# Nanobody substitutions against a single-stranded DNA-binding protein from Pricia

Target sequence: MNAIKNRVQLIGNLGQDPEIVTLESGSKLARFSLATSDYYKNVKGEKVEDTQWHNIVAWGKTAEIVESYLTKGKQVAVEGKLIHRSYENTEGEKKYTTEIRCNELLMLGK

Starting nanobody sequence: EVQLVESGGGLVQAGGSLRLSCVASGIISGLRSMAWYRQPPGNERDWVATILRDLLVYADSVKGRFTVSRDNAKNTLYLQMNSLEPEDTATYYCWDSRNVIWGQGTLVTVSS

Here is the predicted structure of the unmutated complex.
């Protein structure tokens, strides 16, 4: 069954090598940024690139794939869900972030 | 204990067609995150096509010629290869990302 209430599918390239954290339980957490690019023509007919950056978070077996196979520049397909979070930084400021909790990931290309 | 077994490879003339199968045995909750790769003789393994839930993505070199599909009732992933060229000669592998497992491969040879 498709869980369409909160589903994101992206294809993009990693901006930097992933951050890997191993928890005390032995479970893995991986974080990486993913760039997606769209192209359109402006009123002059010139091709313009629109790049969006996405924060991807993966746990467990998906995190192990990230650790083993993903490096800066790698193209991947991601399926997951949006998580909107707020937190307070060390200066007491409320910050907002949007992450994608990755459910499925597949490498594209080399 | 998931196992992937590719089949359908063989010798085919340029311009011909071939359909590869990848049968997944064991416990897989649907064929959701799988891909086809190929390894030309003496070269590195190259990505060919991906199925990720409803997303189908193809390498530029095979777009319009190859089609990936699945039959979940048979636990089988397919790769339909049309308009084959000698450059498509390779051992073809399926990959399942959920179980982190490769198949053993099936050889496709395209003669001119």
């Amino acid at each position: 069954m498709n869980a369409i209430k909160n589903r994101v599918q992206l294809i993009g390239n990693l901006g930097q090598d992933p951050e890997i954290v191993t928890l005390e339980s032995g479970s893995k957490l991986a974080r990486f940024s993913l760039a997606t690019s769209d192209y359109y023509k402006n009123v002059k007919g010139e091709k313009v690139e629109d790049t969006q950056w996405h924060n991807i978070v993966a746990w467990g077996k998906t995190a192990e794939i990230v650790e083993s196979y993903l490096t800066k520049g790698k193209q991947v397909a991601v399926e997951g869900k949006l998580i909107h979070r707020s937190y307070e930084n060390t200066e007491g400021e409320k910050k907002y972030t949007t992450e994608i909790r990755c459910n499925e990931l597949l490498m594209l290309g080399k | 204990e998931v196992q992937l077994v590719e089949s359908g490879g063989g010798l085919v003339q340029a311009g011909g067609s071939l359909r590869l199968s990848c049968v997944a045995s064991g416990i897989i909750s649907g064929l959701r995150s799988m891909a086809w790769y190929r390894q030309p003789p003496g070269n590195e393994r190259d990505w060919v096509a991906t199925i990720l839930r409803d997303l189908l993505v193809y390498a530029d070199s095979v777009k319009g010629r190859f089609t990936v599909s699945r039959d979940n009732a048979k636990n089988t992933l397919y790769l339909q290869m049309n308009s084959l060229e000698p450059e498509d000669t390779a051992t073809y592998y399926c990959w399942d990302s959920r179980n982190v497992i490769w198949g053993q491969g099936t050889l496709v040879t395209v003669s001119s």

The site on this single-stranded DNA-binding protein centred on the strand segments Q9–I11, A77–E79 and N103–M107. These offered hydrophobic side chains (I11, A77, L106) beside two acidic ones (E79, E104). Around them lay a helical face with K61, I65 and Y69, and loop residues including R7, L108 and G109. Both chains are numbered sequentially, without an antibody numbering scheme.

The starting nanobody reached E104 with CDR1, laid CDR2 across the strands and extended CDR3 toward the helical face. Every structure and outcome here was computed by a model that predicts complexes and judges their interfaces; nothing was measured. Each mutant was made from the working design, the best one up to that point, and compared with it. All substitutions are in the nanobody.

## 1. S33N+R53N+S97A

S33N+R53N+S97A ranked far better than the start. In CDR1, S33 had hydrogen-bonded to target E104, and the longer asparagine reached both E104 and E79. CDR2 position 53 gave up its salt bridge to E79, but the pose shifted and nanobody R32 formed one instead. In CDR3, A97 lost serine's hydrogen bond to the target L105 backbone and rested against E104 and L106. The gain could not be assigned to one substitution from this mutant alone. All three entered the working design.

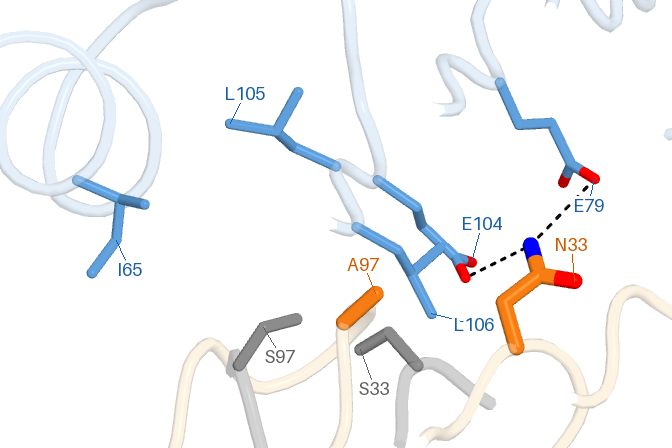
S33N and S97A near target E79, E104, L105 and L106, with old side chains in gray, new ones in orange and target residues in blue. In every panel, a dashed line is a polar contact in that particular model; the discussion ignores those that don't recur across predictions.

## 2. R32E

R32E ranked far worse. This CDR1 arginine had formed salt bridges with target E79 and E104, despite lying near the target's own R7. Glutamate found no lasting partner, and nanobody N33 lost its hydrogen bond to E79. Repulsion from the acidic pair probably outweighed any relief near R7, and R32 was kept.

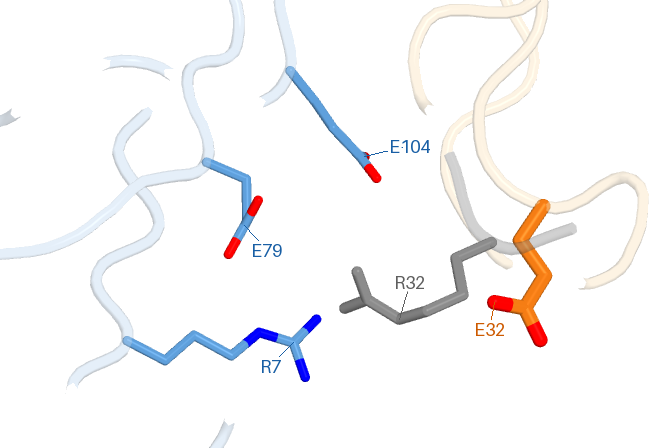
R32E with target R7, E79 and E104.

## 3. A97S

Restoring serine with A97S gave a mutant that ranked worse. Serine kept alanine's contacts with target E104 and L106 and even added a hydrogen bond to E104. A hydroxyl must shed water to enter an interface, and the new bond may not have repaid that cost beside a leucine. Alanine stayed, and this reversal suggested that it had contributed to the first mutant's gain.

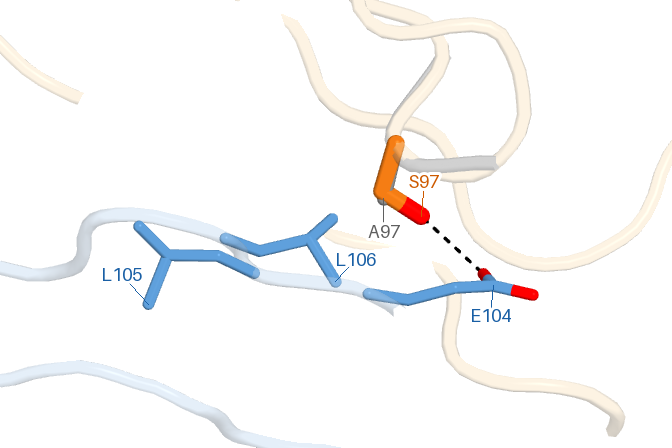
A97S with target E104, L105 and L106.

## 4. W95F

With W95F, the mutant ranked far worse and could not be placed reliably on the target. The CDR3 tryptophan had lain against target I65 and L106 while hydrogen-bonding to the L105 backbone. Phenylalanine is also aromatic, but it is smaller and lacks the indole NH, so poorer filling or the missing donor could have been responsible. W95 remained.

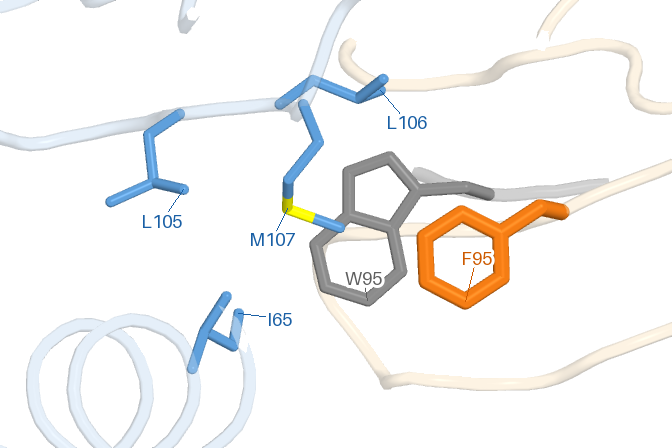
W95F with target I65, L105, L106 and M107.

## 5. R32K+R98L+V100I

R32K+R98L+V100I ranked far worse, leaving the binding mode uncertain. In the working design, R32 had paired with target E79 and E104, CDR3 R98 with E104, and V100 had leaned on K61 and I65. The mutant shortened one positive side chain, removed another charge and added bulk by the helix. Any of these could have mattered, and none was kept.

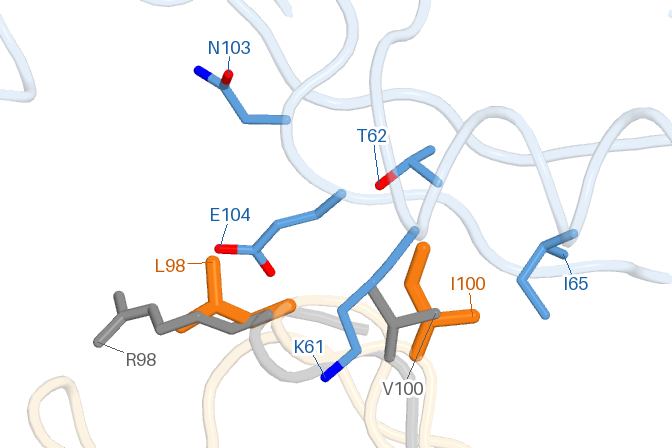
V100I and R98L laid onto the earlier design's pose, near target K61, I65 and E104.

## 6. L52F

L52F ranked better. The CDR2 leucine had touched target I11, A77 and L106, and phenylalanine kept these contacts while extending to Q9 and V78. The broad ring seemed to cover this largely hydrophobic strand surface more fully, enough to offset a lost backbone hydrogen bond between nanobody N99 and target K61. F52 joined the working design.

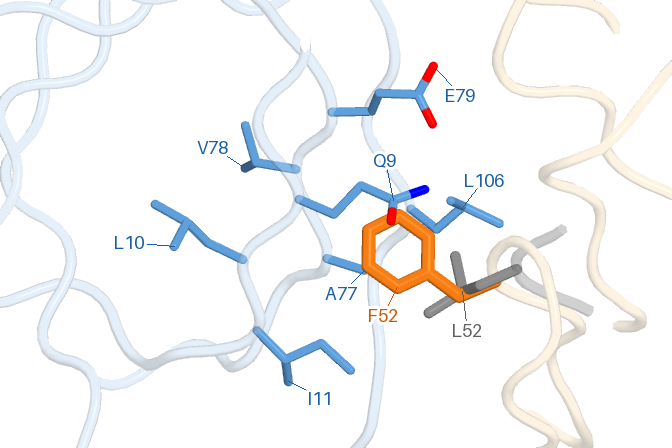
L52F with target Q9, I11, A77, V78 and L106.

## 7. S29L+N53D+R98W

The combination S29L+N53D+R98W ranked far worse and yielded no dependable complex. CDR1 S29 had had no regular partner, N53 had grazed target Q9, and R98 had lain along E104. An added acid and a lost arginine made the nanobody more negative near an acidic patch, a possible cause, although the bulky tryptophan was another. The working design was unchanged.

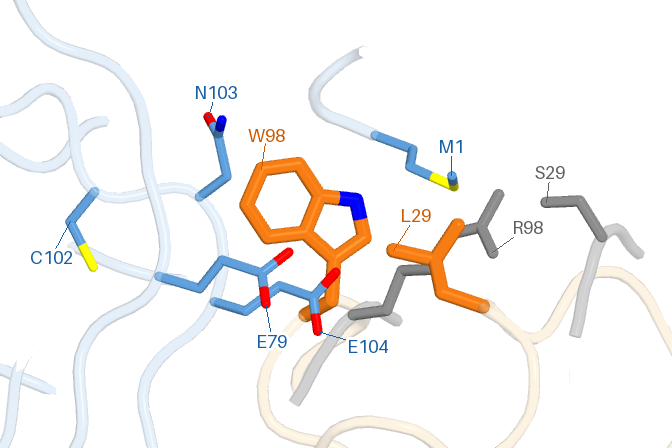
R98W and S29L laid onto the earlier design's pose, near target M1, E79 and E104.

## 8. N33D+I51F+F52I

N33D+I51F+F52I also ranked far worse, with no trustworthy docking. N33 had hydrogen-bonded to target E79 and E104, whereas aspartate would bring a like charge and no side-chain donor. In CDR2, isoleucine removed the ring that had covered the strands, and phenylalanine enlarged position 51, which had only brushed L106. The effects could not be separated, and all three were dropped.

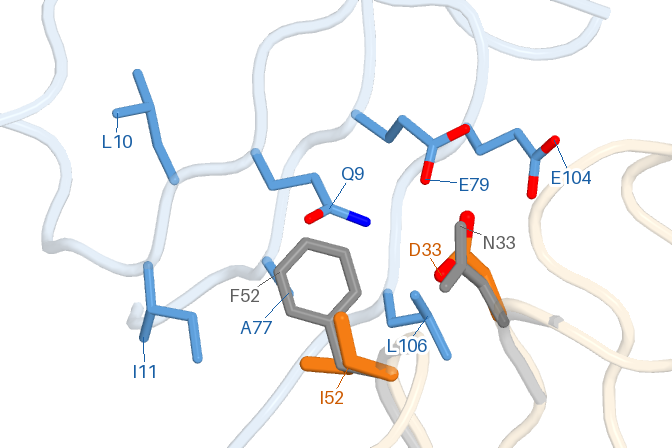
F52I and N33D laid onto the earlier design's pose, near target I11, A77, E79, E104 and L106.

## 9. R32F+I51L+F52L

R32F+I51L+F52L ranked worse. F32 made no persistent contact where arginine had paired with target E79, and L52 retained only I11 and A77 of the ring's partners. Position 51 remained at the edge of L106. The decline agreed with the earlier single substitutions at 32 and 52, though neither could be blamed alone. The mutant was set aside.

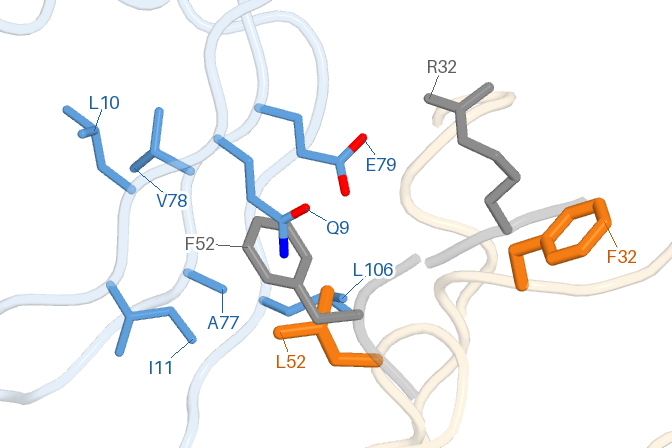
F52L and R32F with target Q9, I11, A77, E79 and L106.

## 10. L55F

L55F ranked about the same. This CDR2 leucine had only skimmed target I11, and the larger ring made no consistent contact. Extra hydrophobic area apparently offered nothing without a surface to bury it against. L55 stayed.

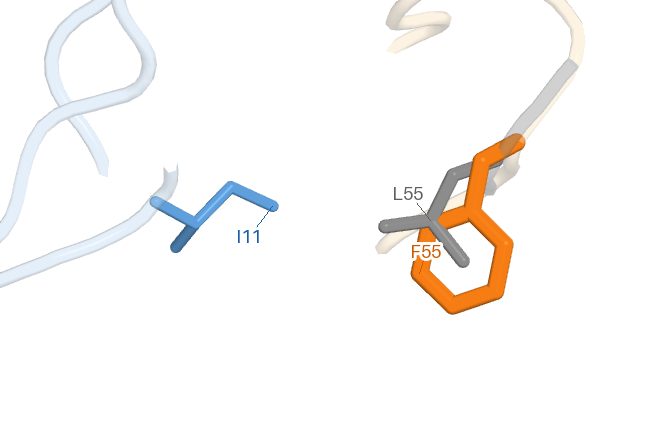
L55F with target I11.

## 11. N33S+R98F+V100A

The N33S+R98F+V100A mutant ranked worse. Serine kept the hydrogen bond to target E104 but not to E79, F98 still lay on E104, and A100 barely reached the helix that valine had packed against. Nanobody Y37 and W95 also lost their hydrogen bonds to the target backbone. New contacts elsewhere, including an R32 salt bridge to E104, apparently did not compensate, so nothing was carried forward.

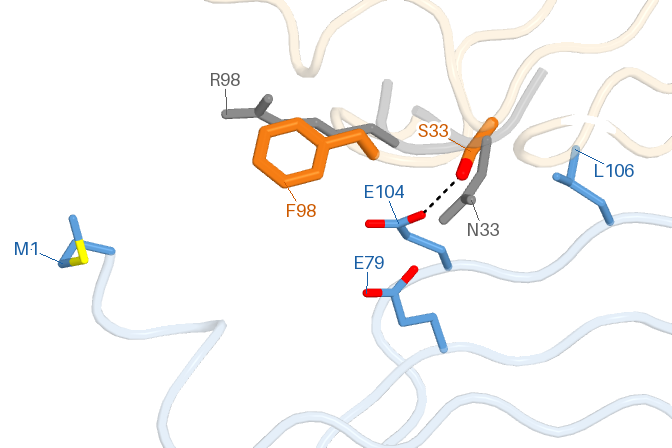
N33S and R98F with target E79, E104 and L106.

## 12. R32K+N33H+R98G

R32K+N33H+R98G ranked far worse. Histidine preserved the hydrogen bonds to target E79 and E104, but K32 did not reproduce arginine's salt bridge, and G98 hardly met E104. The backbone hydrogen bonds from nanobody Y37 and W95 disappeared, while W47 and T50 formed new ones to target M107. Lysine's charge seemed insufficient to replace arginine here, though the accompanying substitutions left that uncertain. None was retained.

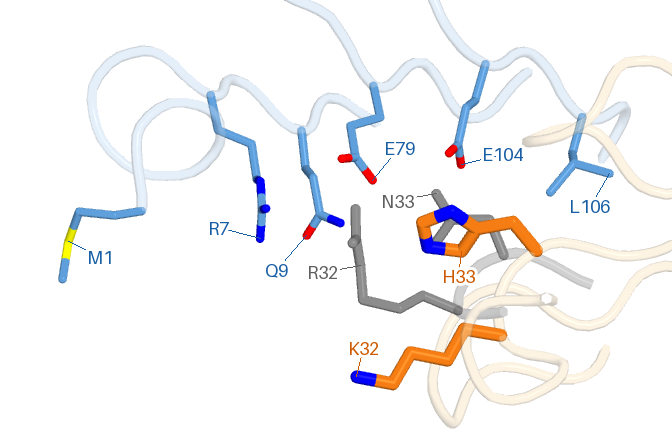
N33H and R32K with target R7, E79, E104 and L106.

## 13. R98Q

R98Q ranked level with the working design. Glutamine lay along target E104 as arginine had, while nanobody R32 gained a salt bridge to E104 and F52 reached E79. A positive charge at 98 thus appeared dispensable, so its loss alone was unlikely to explain the earlier mutants that changed this position. R98 was left in place.

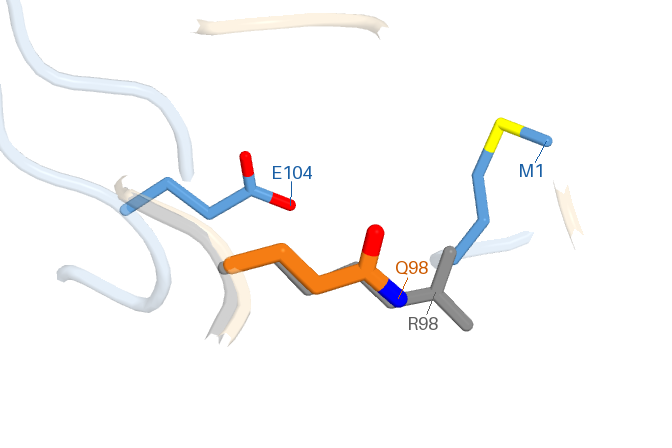
R98Q with target M1 and E104.

## 14. V57L

V57L ranked better. In the working design, this CDR2 valine had no stable contact, whereas the longer leucine reached target L108. Framework W102 also gained a contact with target M107. The extra carbon probably closed a gap at the hydrophobic edge of the site, and L57 was carried forward.

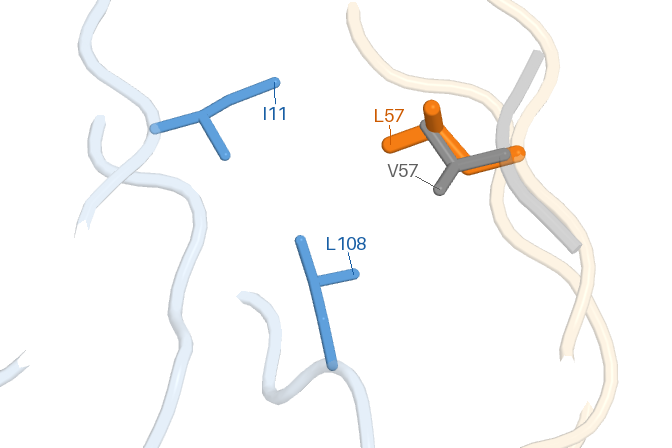
V57L with target I11 and L108.

## 15. A97F

A97F ranked far worse. Alanine had fitted against target E104 and L106, but the ring touched only E104. Although some contacts formed elsewhere, F52 lost L106, L57 lost L108, and W95 lost its hydrogen bond to the L105 backbone. Together with the serine result, this suggested a tight space suited to a small nonpolar side chain. A97 was kept.

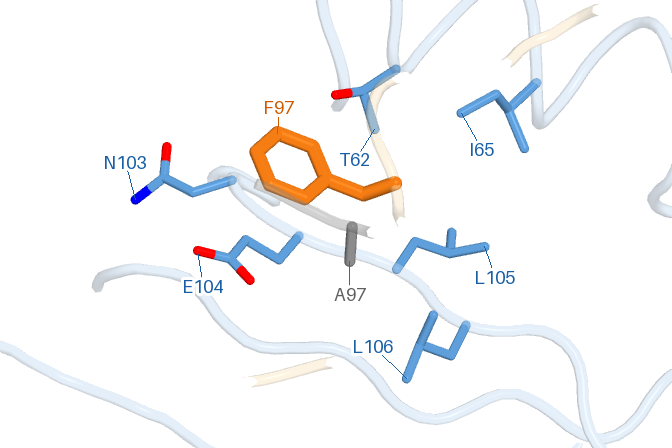
A97F with target I65, E104, L105 and L106.

## 16. I28S

I28S left the ranking essentially unchanged. Neither side chain at this CDR1 position engaged the target consistently, which probably explained why a switch from hydrophobic to polar mattered so little. The working design kept I28.

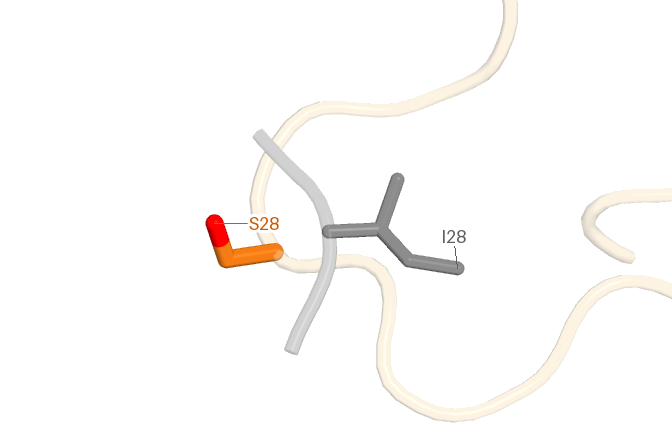
I28S, with no target residue close enough to be drawn.

## 17. I28S+D54G+L55I

I28S+D54G+L55I ranked about the same. Positions 28 and 54 had no regular partners before or after; the starting design's salt bridge between D54 and target R7 was already gone. I55 lost leucine's faint contact with I11, and nanobody R32 gained a salt bridge to E104 without evident benefit. The substitutions were not adopted.

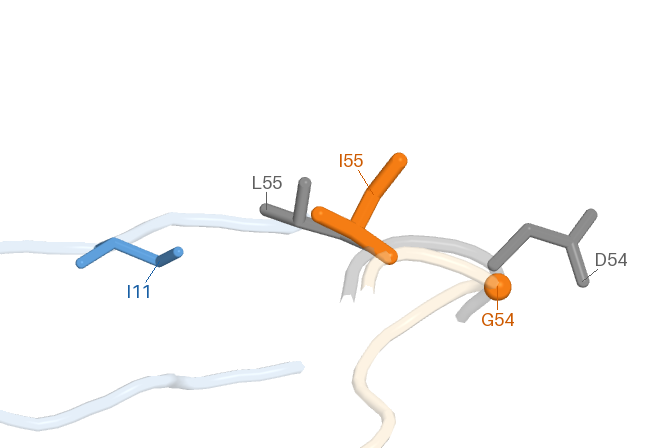
L55I and D54G with target I11.

## 18. L55I

On its own, L55I ranked neither better nor worse. The slight contact with target I11 again disappeared. With leucine, phenylalanine and isoleucine all performing alike, position 55 appeared peripheral, and leucine remained.

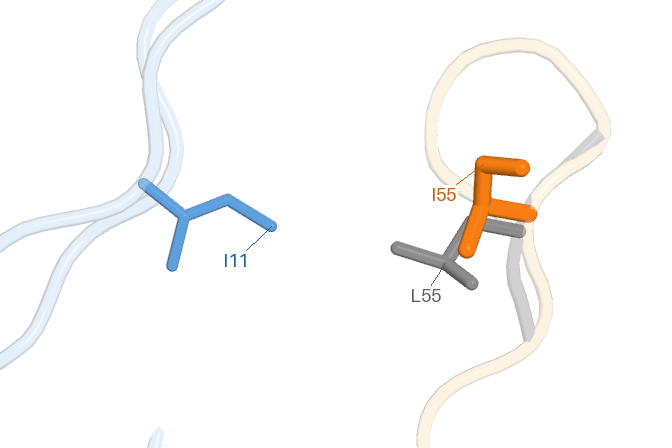
L55I with target I11.

## 19. W95V

W95V ranked far worse, and the model settled on no convincing complex. Valine could offer neither tryptophan's reach across target I65 and L106 nor its side-chain donor for the L105 backbone. Since phenylalanine had fared similarly, hydrophobicity alone seemed insufficient here. W95 was retained.

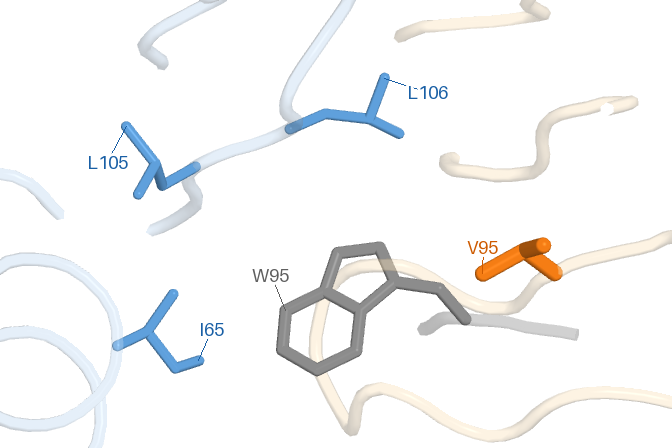
W95V with target I65, L105 and L106.

## The final design

The best design overall carried S33N+L52F+R53N+V57L+S97A. It ranked far better than the start, and its interface was predicted with confidence.

Final nanobody sequence: EVQLVESGGGLVQAGGSLRLSCVASGIISGLRNMAWYRQPPGNERDWVATIFNDLLLYADSVKGRFTVSRDNAKNTLYLQMNSLEPEDTATYYCWDARNVIWGQGTLVTVSS

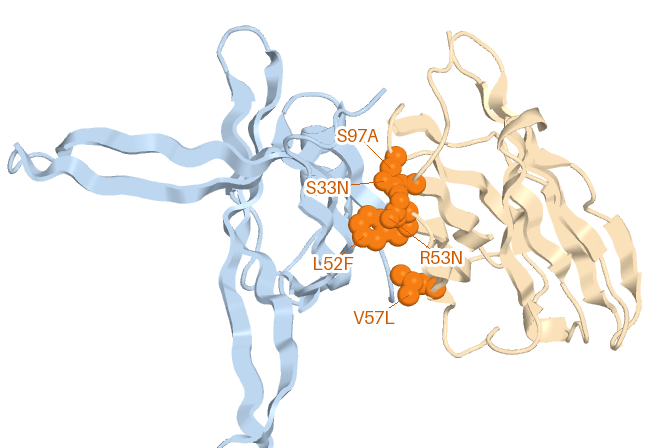
The whole final complex, with the target in pale blue, the nanobody in pale orange and side chains that differ from the start as orange spheres.

## What this target wants from a binder

The predictions favored close hydrophobic coverage around target L106. On the nanobody, that meant an aromatic ring at 52 spanning I11, A77 and L106, leucine at 57 reaching L108, and a small alanine at 97. Tryptophan at 95 combined packing against I65 and L106 with a hydrogen bond to the L105 backbone, and neither replacement matched it. Nanobody Y37, W47, T50 and W102 covered the target's L106–G109 stretch but were never varied, while V100 met the helix and was changed only in combinations.

Opposite target E79 and E104, the predictions favored a positive charge and hydrogen-bond donors, supplied by nanobody R32 and N33. The evidence was more direct for 32, because 33 was never changed alone. Position 98 accepted glutamine as well as arginine, and the substitutions tried at 28, 54 and 55 made little difference.

For predicted binding, the things to avoid were a negative charge facing the acidic pair, a smaller side chain at 95, and either a hydroxyl or a bulky ring at 97. Added hydrophobic bulk helped where it reached the target and left the neighbouring contacts largely intact.